# Shaping a minibinder for an ASCH domain-containing protein

The target is an ASCH domain-containing protein, with this sequence: MSNKTFFKNLNERPFNAIVNRQKTIEIRANKNIFSENSINLINEGDFIIFKKMGSDDKLKCTVERKTLYRTVRDLLETEGTQPALSSTNNIEEGIKSIESIGNYKELIAKNGVFAIKLKDVHQI

The starting binder is: DELDEESWLELFEDFDDMVDNYLEKLKKEGIEMSRKEAYEKFSEIFEEALKKVKGGDEKEIKKKFLKSLLQKGLMTPSEVKKFMNQ

Here is the predicted structure of the unmutated complex.
């Protein structure tokens, strides 16, 4: 069975947190989009290559699992704030941060939010 | 505030949507291009915008990026308007 590779950009803080293994959960709103590189098409065993914005730095991760939650609170309570957040361990600050991304609050209310657990992280 | 860096995720997801939009247009025109090739093309232009708006916010970078895509013929004016309003 052939695994797919997905390409995503990250800002420096979350990128470095994944490199340092402090962050093992990537959080993405469910956009209900099924294009080739969409989060919706990611399955267990697939790969994600993250590129750090403004540099050639890349890291490759394996998707351990992908779980859909109804709310950011459910996600953070289940996965933990420490593995999911790069800037805070406070759940209320984490919810505010995630729901402040673009139209994430609206998207999550409509379609939910994914937790993507990452393993076998290494820079390439 | 320190949490503003995560707000850039919207711009990165818009970037992915723009690449997908471009590939869809090419497919309808009967032109095949790998996702890797399109991603690299858009990434070069995005990094140019990032350098030119150094220290600017993501909205200014998005505007510059979209303008560059328009100028290079990778987007139409209606597409620029669409993505500017997302």
């Amino acid at each position: 069975m052939s695994n797919k590779t997905f390409f995503k950009n990250l800002n420096e803080r979350p990128f470095n947190a994944i490199v340092n293994r402090q962050k093992t959960i990537e959080i993405r709103a469910n956009k209900n989009i099924f294009s080739e590189n969409s989060i919706n098409l990611i399955n267990e065993g697939d790969f994600i290559i993250f590129k750090k914005m403004g540099s050639d730095d890349k890291l490759k991760c394996t998707v351990e699992r992908k779980t859909l939650y109804r709310t950011v609170r459910d996600l953070l309570e289940t996965e933990g704030t420490q593995p999911a957040l790069s800037s805070t361990n406070n759940i209320e600050e984490g919810i505010k941060s995630i729901e402040s991304i673009g139209n994430y609050k609206e998207l999550i209310a409509k379609n939910g939010v994914f937790a993507i657990k990452l393993k076998d992280v290494h820079q390439i | 505030d320190e949490l503003d860096e995560e707000s850039w995720l919207e711009l990165f997801e818009d970037f992915d949507d723009m690449v997908d939009n471009y590939l869809e247009k090419l497919k309808k025109e009967g032109i095949e291009m790998s996702r890797k090739e399109a991603y690299e093309k858009f990434s070069e232009i995005f990094e140019e915008a990032l350098k030119k708006v150094k220290g600017g916010d993501e909205k200014e970078i998005k505007k510059k990026f979209l303008k560059s895509l328009l100028q290079k013929g990778l987007m139409t004016p209606s597409e620029v308007k669409k993505f500017m309003n997302q």

Every structure and outcome here is a computer's prediction of the interface, and none was measured in a laboratory.

## Where the binder's helices meet the target's strands

What happens on changing binder Asp16 to Glu, where the first helix forms a salt bridge with target Lys8? The replacement is predicted to be beneficial. Glu keeps that bridge and adds one to target Arg28, probably through its longer reach. This design becomes the parent, the basis for further changes and comparisons.

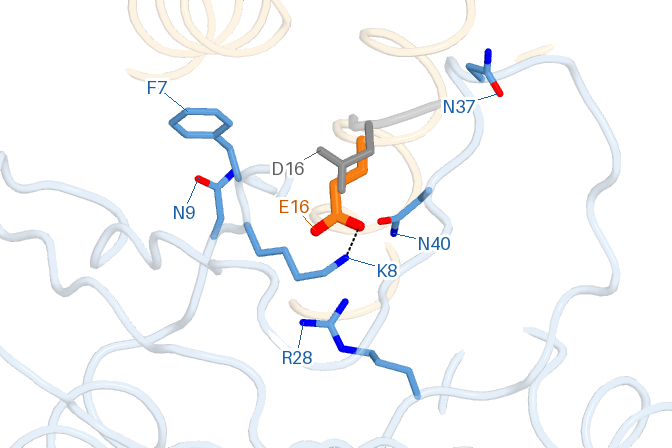
Asp16 to Glu near target Lys8 and Arg28, with the old side chain gray, the new one orange and target residues blue. Only one of the repeated predictions is pictured each time, with dashes for its possible hydrogen bonds; the discussion ignores those that don't recur across predictions.

How does the binder take Leu9 to Arg, Glu13 to Asp, Lys36 to Glu and Tyr39 to Phe together? In the first helix, Leu9 touches target Ile101, and Glu13 bonds with target Arg28, Lys31 and Tyr104. In the second, Lys36 and Tyr39 lie against target Phe7, with Tyr39 also meeting target Asn9 and Lys51.

The predicted effect is strongly positive, making this the parent. Despite a like charge nearby in target Arg28, Arg9 pairs with target Glu26 and hydrogen-bonds to Tyr104 and the Ile27 backbone. Phe39 adds contact with target Lys8, Glu36 stays put, and Asp13 largely withdraws. The new bonds and packing may both contribute.

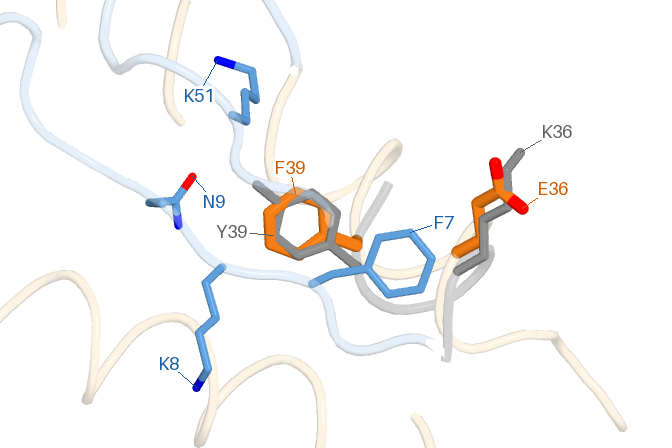
Tyr39 to Phe and Lys36 to Glu beside target Phe7, Lys8, Asn9 and Lys51.

What about Glu36 to Arg with Ser43 to Glu, which rest on target Phe7 and Lys51 respectively? The pair is predicted to be very harmful, and the parent stays. No reliable binding arrangement emerges, so contacts cannot explain why.

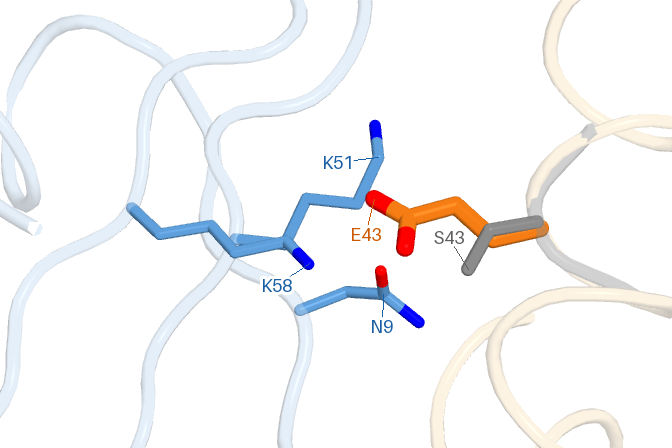
Ser43 to Glu, overlaid on the parent's pose, near target Asn9, Lys51 and Lys58.

Does it matter if we return Phe39 to Tyr, where the ring nestles among target Phe7, Lys8, Asn9 and Lys51? This is predicted to be strongly deleterious, so Phe remains. Tyr regains a hydrogen bond to target Asn9 but loses Lys8, suggesting that the hydroxyl disturbs the ring's seating.

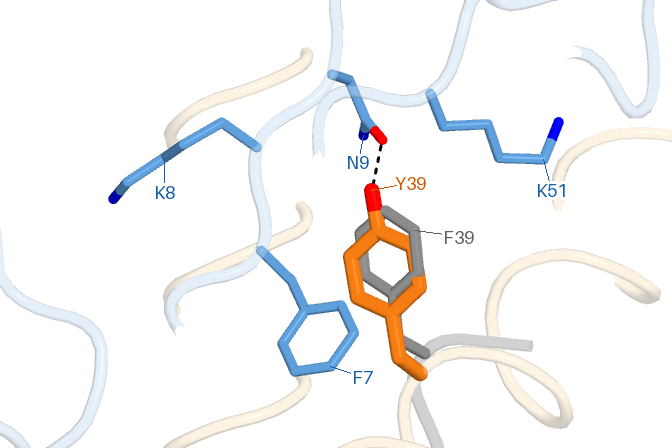
Phe39 to Tyr among target Phe7, Lys8, Asn9 and Lys51.

What follows from Glu6 to Ser, Glu16 to Tyr, Phe39 to Val and Glu40 to Arg? The glutamates meet target Ile101, Lys8 and Lys58 respectively, and Phe39 sits by target Phe7. The predicted effect is sharply negative, leaving the parent in place. No dependable pose is found; removing salt bridges and the ring together may cost too much.

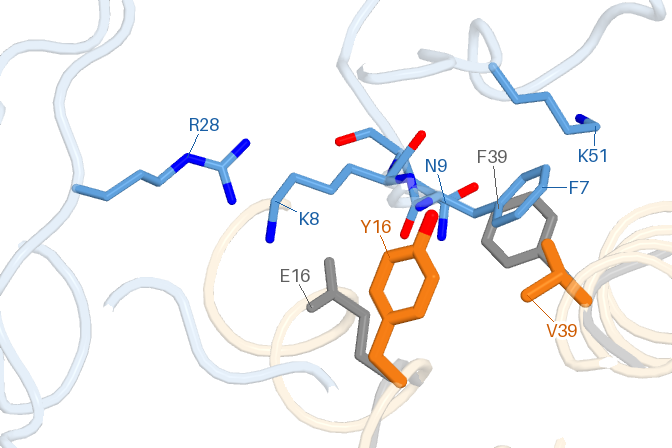
Glu16 to Tyr and Phe39 to Val, overlaid on the parent's pose, near target Phe7, Lys8 and Lys51.

## The first helix and its leading loop

How does Phe12 to Thr fare, where the ring spans target Asn9, Leu10, Asn11 and Met53? It is predicted to be very harmful and is dropped. Thr reaches only target Asn9 and Met53, and is probably too small to cover the patch.

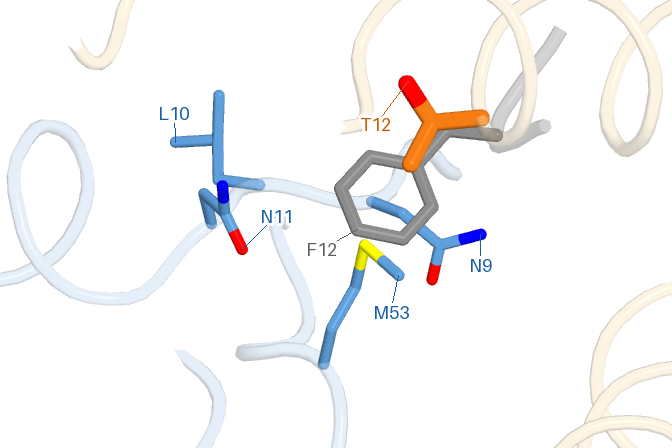
Phe12 to Thr against target Asn9, Leu10, Asn11 and Met53.

What comes of Leu3 to Ala, Glu5 to Gln and Arg9 to Ile? Leu3 meets target Arg13 and Glu93, Glu5 hydrogen-bonds to target Ser86 and Ser87, and Arg9 pairs with target Glu26. The design is predicted to be strongly deleterious and is set aside. Ala3 moves to target Ser97 and Gln5 toward target Arg13, while Ile9 offers only packing. Lost polar bonds are a plausible cause.

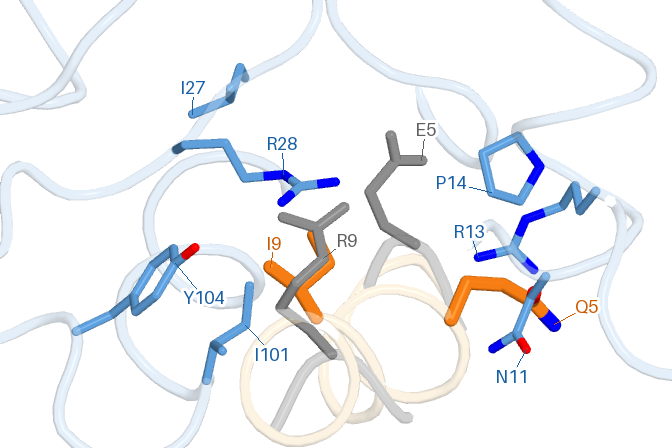
Glu5 to Gln and Arg9 to Ile, with target Arg13, Arg28, Ile101 and Tyr104.

Asp13 only grazes target Arg28, Lys31 and Tyr104, so what does Asp13 to Tyr do? The predicted effect is strongly negative, and Asp is kept. The binder shifts, leaving Tyr faintly touching target Asn9. A bulky neutral ring may fit poorly by this positive patch.

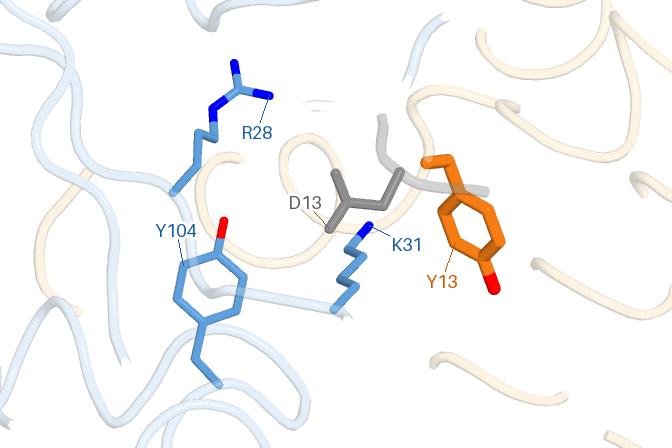
Asp13 to Tyr near target Arg28, Lys31 and Tyr104.

How do Asp1 to His, Arg9 to Tyr and Phe39 to Trp work together? Asp1 has no lasting partner, Arg9 bridges to target Glu26, and Phe39 lies along target residues 7 to 9. The combination is predicted to be very harmful, so the parent stands. Tyr9 trades the bridge for hydrogen bonds, and Trp39 leaves target Lys8 and Asn9 for Ile49 and Lys58. Either larger ring could be unsettling the fit.

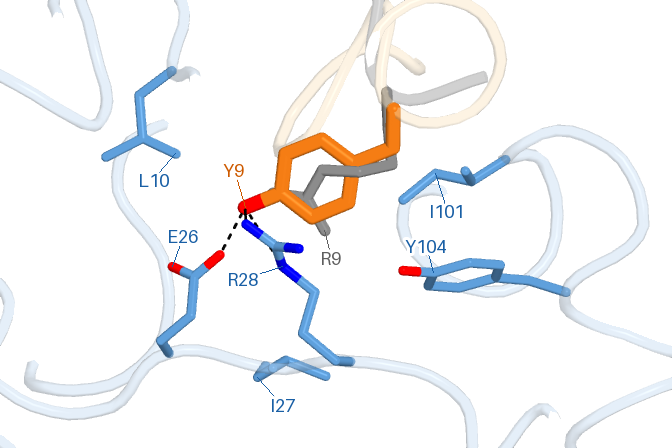
Arg9 to Tyr among target Leu10, Glu26, Arg28 and Ile101.

What if we change Leu3 to Met, Asp4 to Ser and Glu6 to Lys? Leu3 contacts target Arg13 and Glu93, Asp4 brushes Arg13, and Glu6 rests on target Ile101, near the like charge of Glu26. A large negative effect is predicted, and none is retained. All the new residues make only faint contact, and Glu5 loses bonds to target Ser86, suggesting that this end loosens.

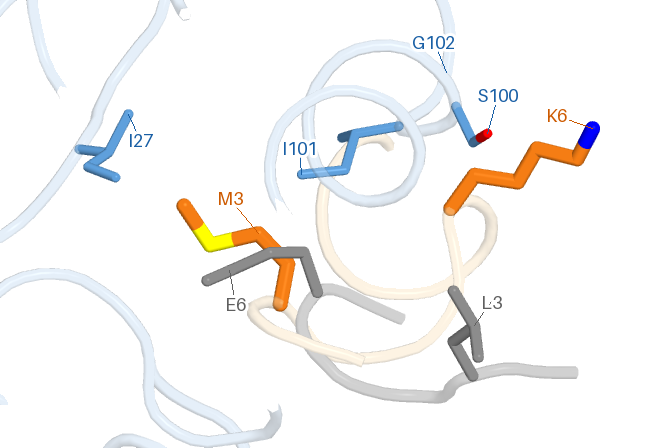
Leu3 to Met and Glu6 to Lys near target Ser100 and Ile101, with the parent overlaid on the new pose.

And Asp4 to Ser, Trp8 to Asn and Glu16 to Leu? Asp4 skims target Arg13, Trp8 covers target Asn11 and Met53, and Glu16 pairs with target Lys8. These are predicted to be strongly deleterious and are discarded. The binder moves and all three positions have little or no contact, perhaps because both a nonpolar surface and a salt bridge disappear.

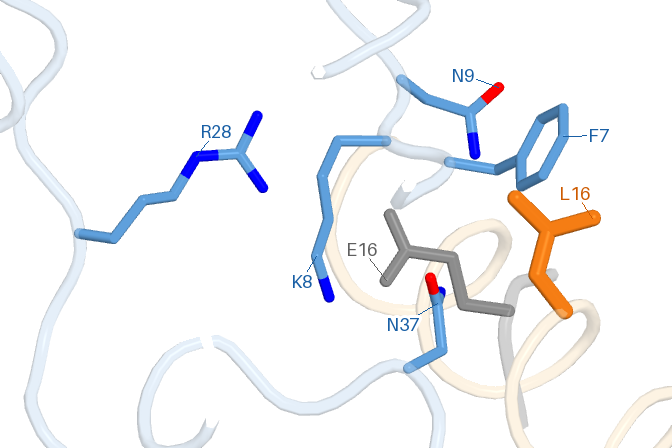
Glu16 to Leu near target Phe7, Lys8 and Asn37.

Where do Leu3 to Gly, Asp4 to Tyr, Glu5 to Arg and Phe15 to Leu lead? The first two sit by target Arg13, Glu5 engages target Leu85 through Ser87, and Phe15 grazes target Asn9. The predicted effect is heavily negative, so the parent is unchanged. Gly3 and Tyr4 find no stable partner, Leu15 remains marginal, and Arg5 makes only a backbone hydrogen bond to target Asn11. The amino end likely loses its anchoring.

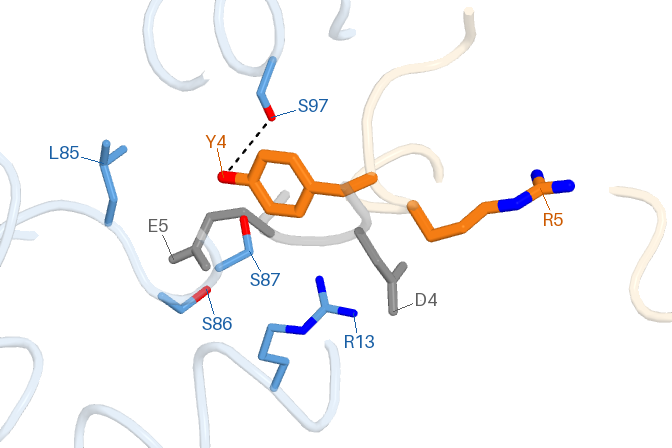
Glu5 to Arg and Asp4 to Tyr near target Arg13, Ser86 and Ser87, with the parent overlaid on the new pose.

What of Trp8 to Arg, over target Asn11 and Met53, with Glu16 to Asp, opposite target Lys8? The pair is predicted to be very harmful and is not kept. Both retain their partners, so these contacts explain little, although the loss agrees with Glu's earlier advantage over Asp.

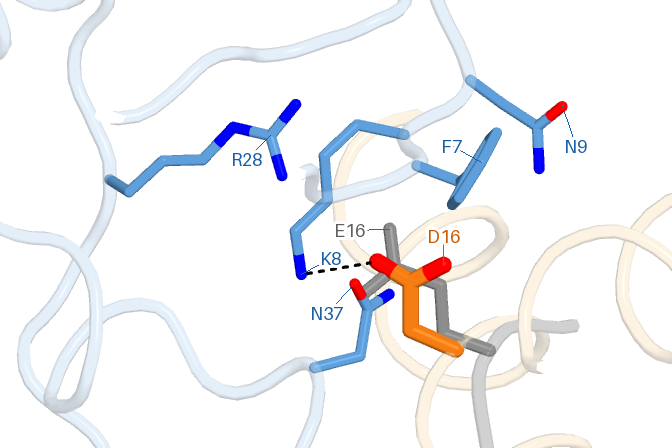
Glu16 to Asp near target Lys8 and Arg28.

## The second helix

How does the design respond to Arg35 to Val and Glu47 to Asp? Arg35 meets target Phe7 and Asn37, while Glu47 bonds to target Lys51 and the Gly54 backbone. The pair is predicted to be helpful and gives the new parent. Val adds packing against target Glu36, and Asp keeps the Lys51 bridge despite nearing target Asp56. Compact packing may help, though neither replacement is tested alone.

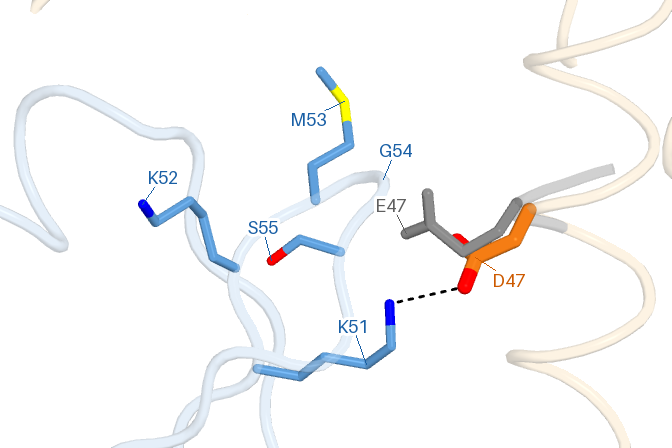
Glu47 to Asp beside target Lys51 and Gly54.

What does Glu36 to Ile do against target Phe7? It is predicted to be deleterious, so Glu stays. Ile touches the same ring, leaving the contacts uninformative; Glu's charge may suit this lysine-rich region better.

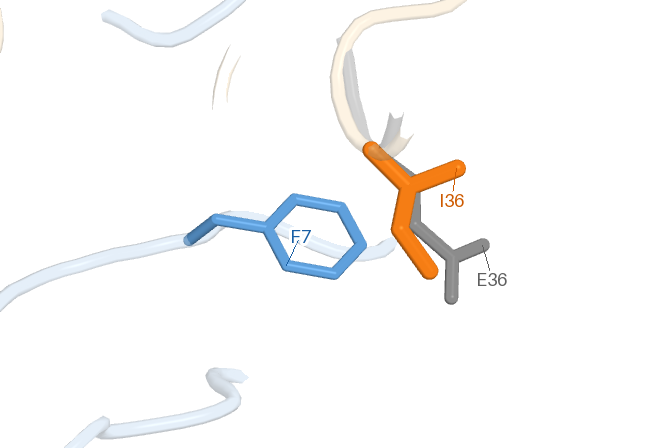
Glu36 to Ile beside target Phe7.

## Contacts with target Met53 and the Phe7 side

What results from Trp8 to Leu, against target Met53, plus Leu70 to Lys, in the third helix away from the target? The predicted effect is negative, and the parent is retained. Leu8 still touches target Met53 and Lys70 has no steady partner, so the cause is unclear.

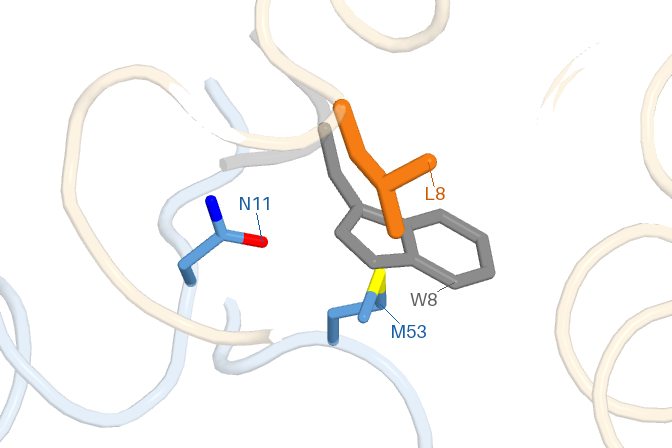
Trp8 to Leu near target Asn11 and Met53.

What if Trp8 to Leu comes instead with Glu58 to Ala and Met75 to Leu, neither of which steadily touches the target? This design is predicted to be beneficial and becomes the parent. Leu8 meets target Asn11 and Met53, while Glu5 leaves target Leu85 and Ser86 for a salt bridge with Arg13. Since Leu8 appears in both designs, the distant replacements probably make the difference, perhaps through the binder's fold.

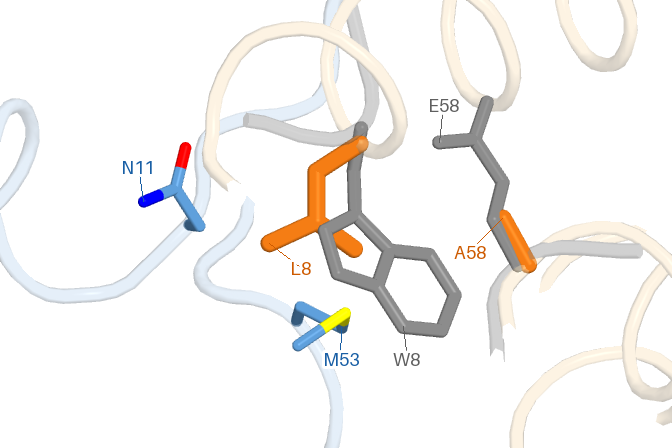
Trp8 to Leu and Glu58 to Ala, shown with target Asn11 and Met53.

How do Phe12 to Gln, Phe15 to Tyr and Asp20 to Gln fare? Phe12 spans target residues 9 to 11 and Met53, Phe15 touches target Asn9, and Asp20 meets target Ser35. They are predicted to be very harmful and are left behind. Tyr15 holds its contact and Gln20 moves to target Ser38. Gln12 loses target Leu10 and Asn11, just as Thr did, making the missing ring a likely cause.

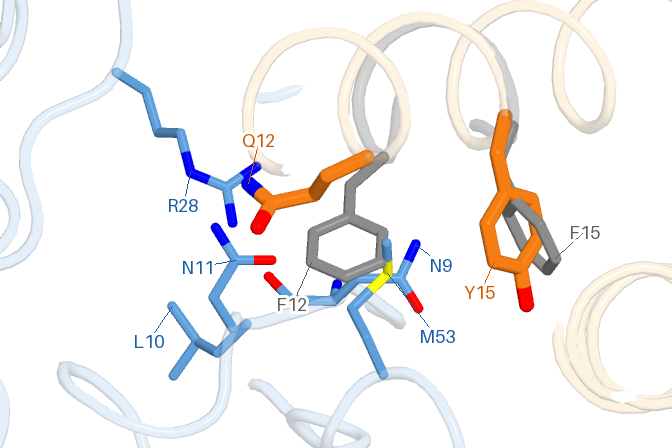
Phe12 to Gln and Phe15 to Tyr near target Asn9, Leu10, Asn11 and Met53.

What happens with Glu10 to Ser, against target Gly102, and Val35 to Thr, against target Phe7, Glu36 and Asn37? The predicted effect is negative, so the parent stays. Ser10 makes only glancing contact and Thr35 loses target Glu36; thinner packing at either site could be responsible.

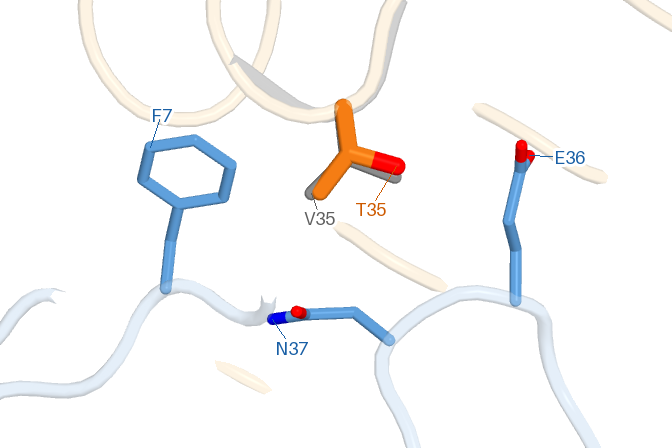
Val35 to Thr beside target Phe7, Glu36 and Asn37.

## What the target wants

The best design overall is the one that introduces Leu8, Ala58 and Leu75, and it is predicted to be far better than the start: DELDEESLRELFDDFEDMVDNYLEKLKKEGIEMSVEEAFEKFSEIFDEALKKVKGGDAKEIKKKFLKSLLQKGLLTPSEVKKFMNQ

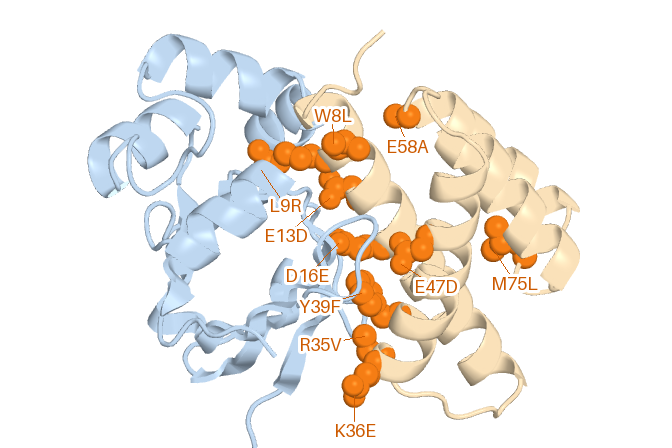
The final complex, with the target pale blue, the binder pale orange and side chains that differ from the start as orange spheres.

The predictions favor a nonpolar center: binder Phe12 over target residues 9 to 11 and Met53, and binder Phe39 among target Phe7, Lys8, Asn9 and Lys51. Binder Leu8 and Val35 supply compact packing nearby, though they are supported only in combination with other replacements.

Around that center, the predictions favor acids facing the target's positive residues: binder Glu16 reaching Lys8 and Arg28, Asp13 by Lys31, Glu5 by Arg13, Glu40 by Lys58 and Asp47 by Lys51. Binder Arg9 complements them, hydrogen-bonding to the target's Ile27 backbone and packing against Ile101.

The clearest things to avoid, according to the predictions, are a small polar residue at binder position 12, a hydroxyl on the ring at 39, a bulky ring at 13, a shorter acid at 16, and Ile in place of Glu at 36.